# Fitting a minibinder to a greasy patch with acidic edges

How can one small protein cover exposed hydrophobic side chains while also satisfying the charges and backbone groups beside them? This site on D-alanine--poly(phosphoribitol) ligase subunit 2, from Gammaproteobacteria, poses that problem.

Target sequence: MNDIKSRLRDFVLGELVYCEDPDAFGDDDDLLEAGLDSLGIMRLIMFAEREFDVTLPDTDIEPDTVRTLERLSRWIEAHRR

Starting 90-residue binder: SNLSAENPYALFLSFRPGRMYALLIDAATGEIINLRPKPPPPPEVAAEAREAARYGIREAVYDDGTVTMYTFITREQAEELLREARENRQ

Predicted complex (target, then binder):
């Protein structure tokens, strides 16, 4: 149960990709393979920073951090105060 | 999307171990605007971003795990990103 992951999912499916079967879109699905380009990823990052009052910094971020909802939500959880 | 009069900017993201860069490039002039003003991009990252904007290279994955992505965006989209970046940095 994670409100962060649910809110990220709602944003991705509502604003960034078209998915006819949202129940089939999994937390470990690769966002790049789902169709997000650099604009979509940047929008997702900026949404997360605003929504959860975090800064996705250059430090402690891995190349795969923004590739799935699961990884991004875990990063946000670790960096909220 | 592709480089065109309708998409005159490129958005370059570089996810490196422990570091991320987000650069907006005016495709006609090569001018780079850092959407995250710290840290500044190293010369090799800036050069890569300009080359991608010139040739439209989409995605690359490197041996050290670095992932880069490029897309061409509209002026309106570029202006929106700049506005949001400034507001988020207050």
């Amino acid at each position: 149960m994670n409100d962060i992951k649910s809110r990220l999912r709602d944003f991705v499916l509502g604003e960034l990709v078209y998915c006819e079967d949202p129940d089939a879109f999994g937390d470990d699905d690769d966002l790049l393979e789902a169709g997000l380009d650099s604009l979509g990823i940047m929008r997702l990052i900026m949404f997360a920073e605003r929504e959860f009052d975090v800064t996705l910094p250059d430090t402690d971020i891995e190349p795969d951090t923004v590739r799935t909802l699961e990884r991004l939500s875990r990063w946000i959880e670790a960096h909220r105060r | 999307s592709n480089l065109s009069a309708e998409n005159p900017y490129a958005l370059f993201l570089s996810f490196r171990p422990g570091r991320m860069y987000a650069l907006l490039i005016d495709a006609a002039t090569g001018e780079i605007i850092n959407l995250r003003p710290k840290p500044p991009p190293p010369p090799e990252v800036a050069a890569e971003a300009r080359e991608a904007a010139r040739y439209g290279i989409r995605e690359a994955v490197y041996d050290d795990g670095t992932v880069t992505m490029y897309t061409f965006i509209t002026r309106e989209q570029a202006e929106e990103l700049l506005r949001e970046a400034r507001e988020n940095r207050q």

All structures and outcomes here are computed predictions, untested by experiment. Each design edits the best design so far and is compared with it, and edits carry forward only where stated. Residues belong to the binder unless marked as the target's.

## Alanine in place of Phe15, tyrosine in place of Pro17

Phe15 rests against target Ile41, Ile45, Pro63 and Val66, while Pro17 grazes that proline. Can the aromatic ring move along the chain?

Prediction: Binding is expected to weaken. Neither new residue holds a steady contact, so the lost packing probably goes unreplaced.

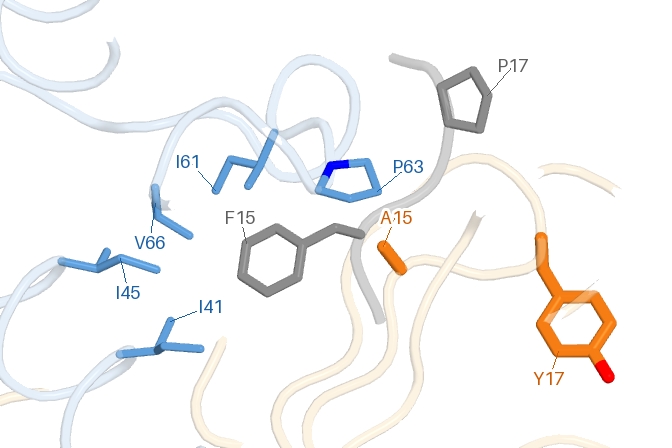
Ala15 and Tyr17 (orange) replace the old side chains (gray) near target Ile41, Ile45 and Pro63 (blue). In every panel, a dashed line is a polar contact in that particular model; some don't hold up in repeat predictions, and the text doesn't count them.

## Alanine in place of Arg16, phenylalanine in place of Met69

Arg16 brushes target Ile61 and Pro63; Met69 meets target Leu32, Ser38 and Ile41. What follows from shrinking one and enlarging the other?

Prediction: Modelled binding is about unchanged. Phe69 keeps methionine's partners, and Ala16 stays peripheral.

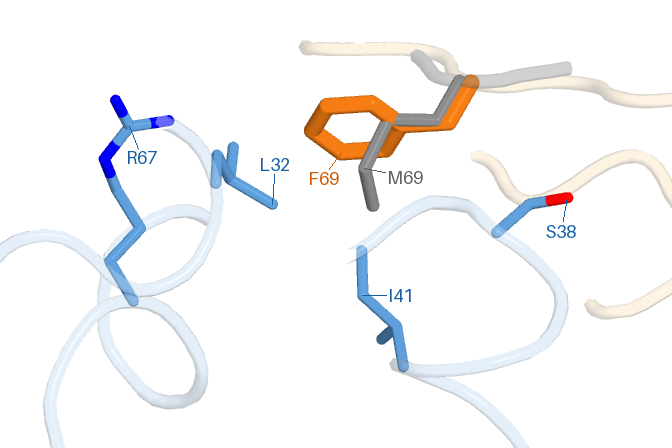
Phenylalanine at 69 near target Leu32, Ser38 and Ile41.

## Valine in place of Leu11, leucine in place of Asn88

Leu11 contacts target Ser38, Leu39 and Met42; Asn88 skims target Met46, Glu49 and Arg50. How does this pair fare?

Prediction: It is predicted to strengthen binding, and both edits carry forward. Val11 loses target Met42 but retains the backbone hydrogen bond to target Ser38. Leu88 settles against the residues asparagine only skimmed, plausibly covering their nonpolar portions.

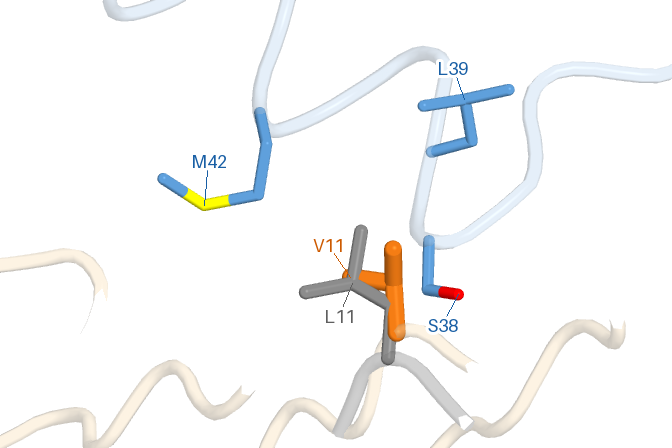
Valine at 11 near target Ser38, Leu39 and Met42.

## Histidine in place of Gly18, asparagine in place of Leu88

Gly18, in a loop, grazes target Thr59; helical Leu88 covers target Met46, Glu49 and Arg50. Do polar side chains suit them?

Prediction: Computed binding weakens. Asn88 hydrogen-bonds to the backbone of target Met46 but loses target Glu49, while His18 adds no contact. Reduced packing or loop strain could be responsible.

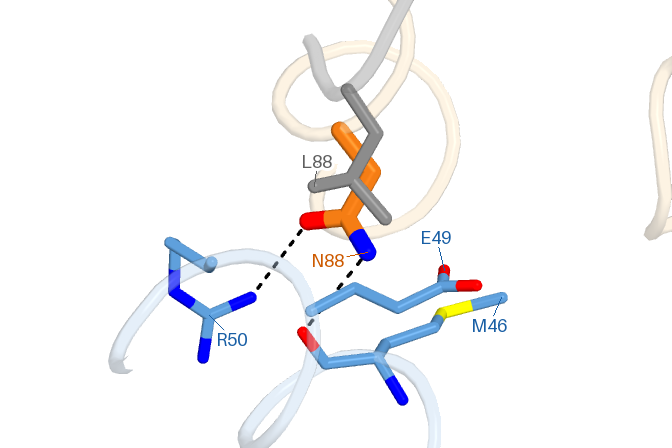
Asparagine at 88 near target Met46, Glu49 and Arg50.

## Glutamate in place of Val11, proline in place of Arg36

Val11 sits on target Ser38 and Leu39. Arg36 forms salt bridges with target Glu49 and Asp58 and a hydrogen bond to the target's Leu56 backbone. What does replacing both do?

Prediction: Binding is predicted to weaken greatly, and no reliable bound arrangement emerges. Burying a charge and removing salt bridges may both contribute.

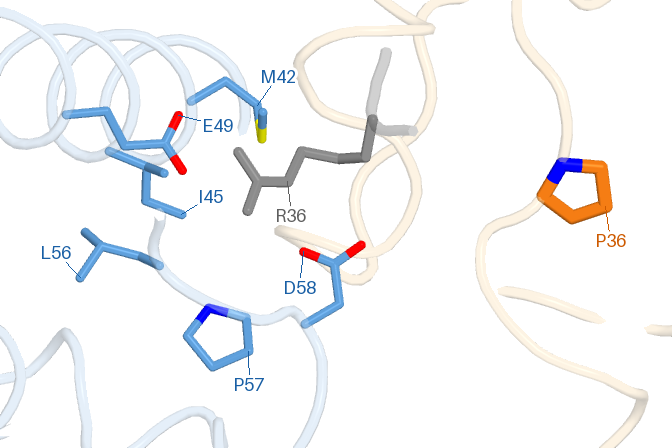
Proline at 36, overlaid on the earlier pose, near target Glu49, Leu56 and Asp58.

## Tyrosine in place of Arg36, arginine in place of Met69

Arg36 pairs with target Glu49 and Asp58; Met69 lies against target Asp37 and Ile41. Can arginine serve beside a different acid?

Prediction: The edits are expected to weaken binding. Tyr36 touches target Met46 and hydrogen-bonds to target Glu49, but Arg69 merely brushes target Ser38. The missing salt bridges are a plausible cost.

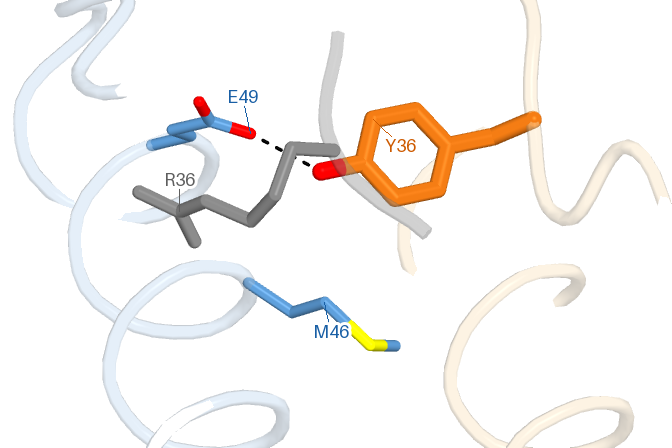
Tyrosine at 36 near target Met46 and Glu49, with the old binder overlaid.

## Lysine in place of Leu13, glutamate in place of Tyr70

Leu13 contacts target Ser38, Ile41 and Met42; Tyr70 hardly reaches that serine. How do charges fare on these strands?

Prediction: Modelled binding weakens. Lys13 loses target Met42, and Glu70 remains marginal. Lysine probably suits this greasy patch poorly, though either edit could matter.

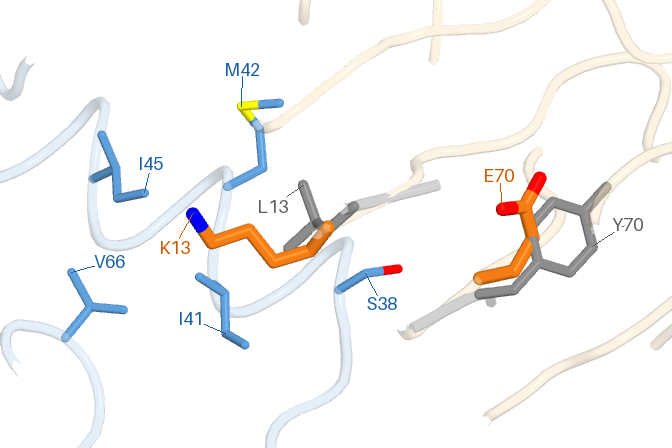
Lysine at 13 and glutamate at 70, with target Ser38, Ile41 and Met42.

## Proline in place of Arg16

Arg16 now has no steady target contact. Does its identity matter?

Prediction: Proline is predicted to strengthen binding and is kept. It makes no steady contact either, but Gly18 and Arg19 gain backbone hydrogen bonds with target Asp60 and Ile61, respectively, while Arg19 loses a salt bridge. Proline's restricted backbone may shape the loop for pairing.

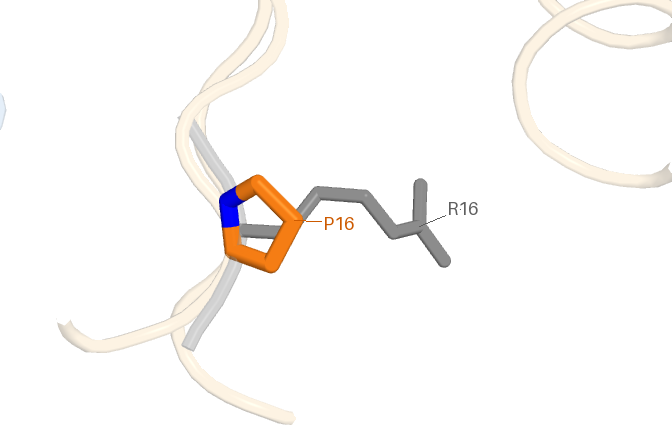
Proline at 16, with no target residue close enough to draw.

## Phenylalanine in place of Leu88

Leu88 lies across target Met46, Glu49 and Arg50. What does a larger hydrophobic side chain do?

Prediction: It is expected to weaken binding. Phe88 loses target Met46, suggesting that a flat ring fits less well than leucine.

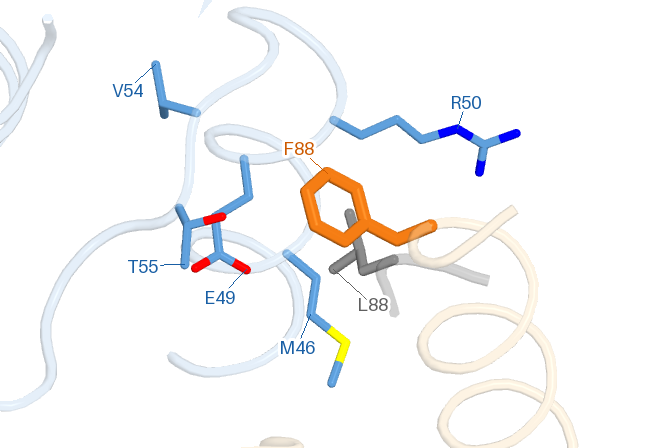
Phenylalanine at 88 near target Met46, Glu49 and Arg50.

## Glutamate in place of Lys38, leucine in place of Tyr70

Binder Lys38 lightly touches target Asp58, as Tyr70 does target Ser38. What comes of reversing a charge and removing a ring?

Prediction: Computed binding strengthens, and both edits stay. Glu38 rests against target Asp58 despite their like charges, Leu70 remains marginal, and Met69 regains target Asp37. These contacts do not readily explain the gain.

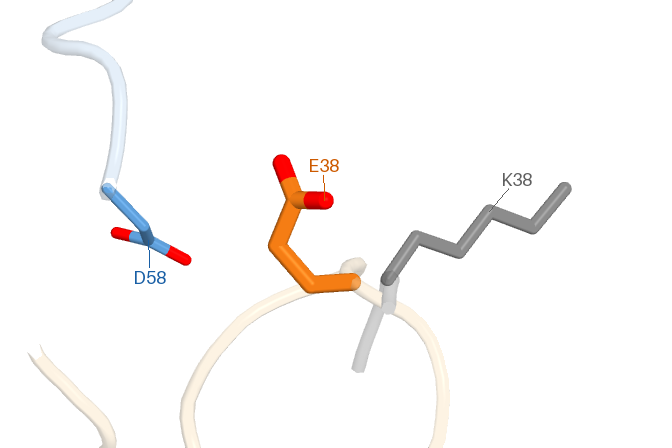
Glutamate at binder position 38 beside target Asp58.

## Glutamine in place of Glu38

Glu38 sits against target Asp58. What if its charge is removed?

Prediction: The edit is predicted to weaken binding. Gln38 holds no steady contact. Lost packing may matter, since charge alone would suggest the opposite outcome.

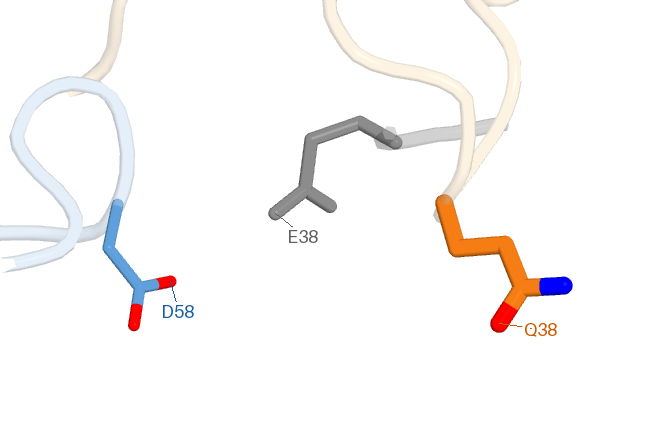
Glutamine at binder position 38, with target Asp58.

## Isoleucine in place of Leu35

Loop residue Leu35 leans on target Met42. Is its isomer equivalent?

Prediction: Modelled binding weakens. Ile35 scarcely reaches that methionine, and both Arg36's salt bridge and Met20's backbone bond to target Asp58 disappear. Branching nearer the backbone may shift the loop.

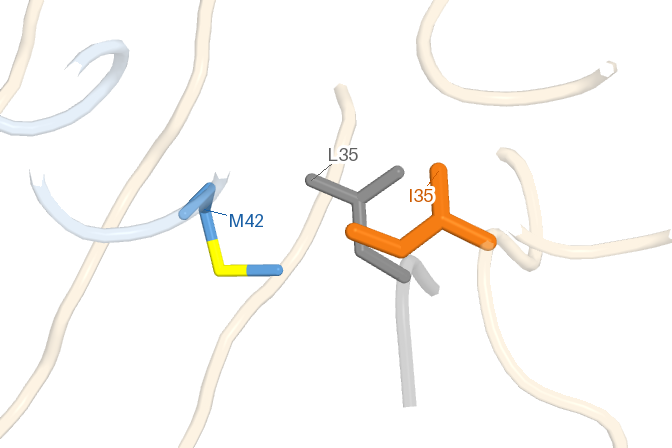
Isoleucine at 35 near target Met42.

## Asparagine in place of Val11, phenylalanine in place of Arg19

Val11 meets target Ser38 and Leu39; Arg19 touches target Asp58 and pairs with the target's Ile61 backbone. Can these positions trade polarity?

Prediction: Binding is expected to weaken sharply. With no dependable pose, the cause is uncertain, but both polar replacements for Val11 accompany large losses.

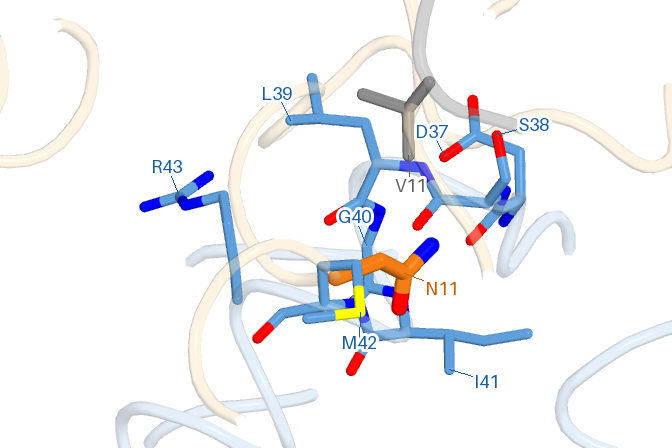
Asparagine at 11, overlaid on the earlier pose, near target Ser38 and Leu39.

## Glutamine in place of Leu70, leucine in place of Glu84

Leu70 grazes target Ser38; Glu84 skims target Met46 and Arg50. How much do such fringe positions count?

Prediction: The pair is predicted to weaken binding greatly, leaving no trustworthy pose. The slight original contacts do not explain this.

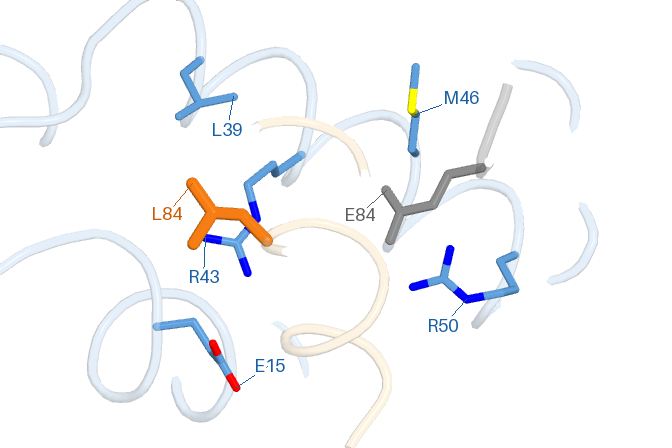
Leucine at 84, overlaid on the earlier pose, near target Met46 and Arg50.

## Histidine in place of Phe15, alanine in place of Met20

Phe15 now covers target Ile61, Glu62 and Pro63; Met20 reaches target Ile45 and Ile61. Will smaller side chains serve?

Prediction: Computed binding weakens. His15 retains only target Pro63, Ala20 makes glancing contacts, and the loop's backbone pairing is lost. The larger hydrophobic residues probably anchor it.

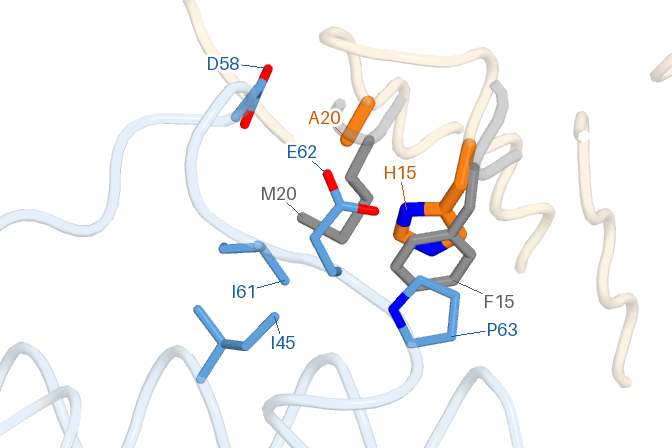
Histidine at 15 and alanine at 20 near target Ile45, Ile61 and Pro63.

## Glutamine in place of Glu48, leucine in place of Met69

Glu48 has no steady target partner; Met69 contacts target Asp37 and Ile41. Do conservative edits register?

Prediction: Binding is expected to stay about level. Gln48 still lacks a partner and Leu69 only brushes target Ser38 and Ile41, suggesting that close packing here is dispensable.

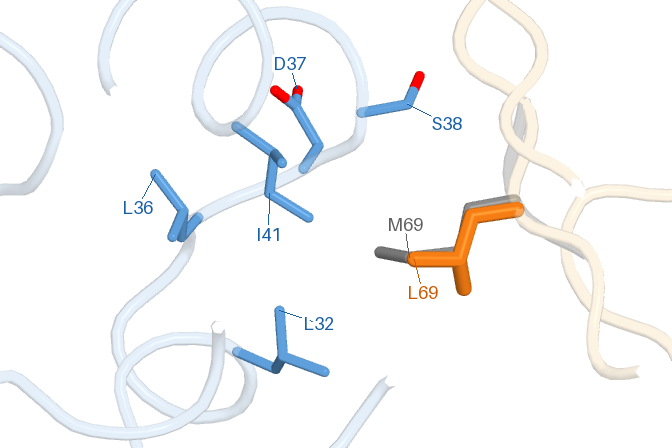
Leucine at 69 near target Asp37, Ser38 and Ile41.

## Glutamate in place of Met20

Met20 nestles against target Ile45 and Ile61 and pairs with the target's Asp58 backbone. Can an acid of similar length substitute?

Prediction: Glutamate is predicted to weaken binding. It keeps only target Ile61, and the loop's backbone bonds vanish, probably because a carboxylate is costly to bury among isoleucines.

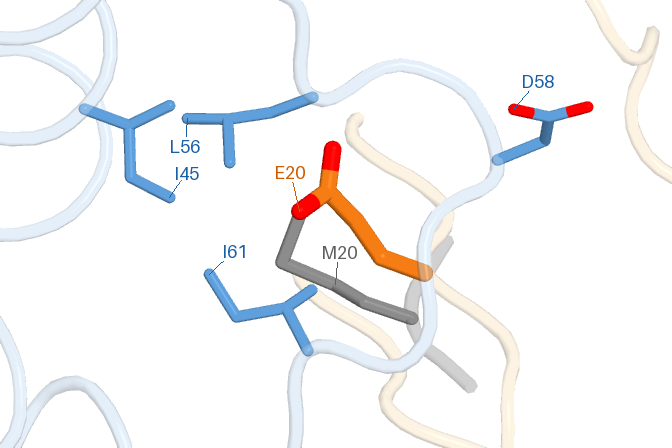
Glutamate at 20 near target Ile45, Asp58 and Ile61.

## What this target wants

The best design overall carries Val11, Pro16, Glu38, Leu70 and Leu88, and is predicted to bind far more strongly than the start.

Its sequence: SNLSAENPYAVFLSFPPGRMYALLIDAATGEIINLRPEPPPPPEVAAEAREAARYGIREAVYDDGTVTMLTFITREQAEELLREARELRQ

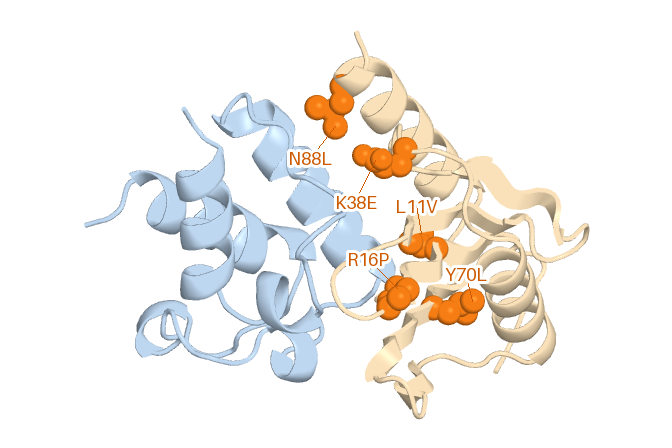
The final complex, with the target pale blue, the binder pale orange and the changed side chains as orange spheres.

The predictions favor hydrophobic cover for the target's helices: valine at binder position 11 and leucines at 13, 35 and 88, although 11 and 13 are only edited alongside other positions. They also favor a loop that pairs with the backbone of target Asp58, Asp60 and Ile61, apparently shaped by Pro16 and anchored by Phe15 and Met20. Arg36 supplies salt bridges to target Glu49 and Asp58, yet at nearby binder position 38, glutamate is preferred to glutamine.

The same predictions argue against charged or polar residues on the hydrophobic patch, isoleucine at 35 and phenylalanine at 88. Position 69 appears to tolerate other nonpolar side chains, but sparse contact alone does not make a position safe to edit.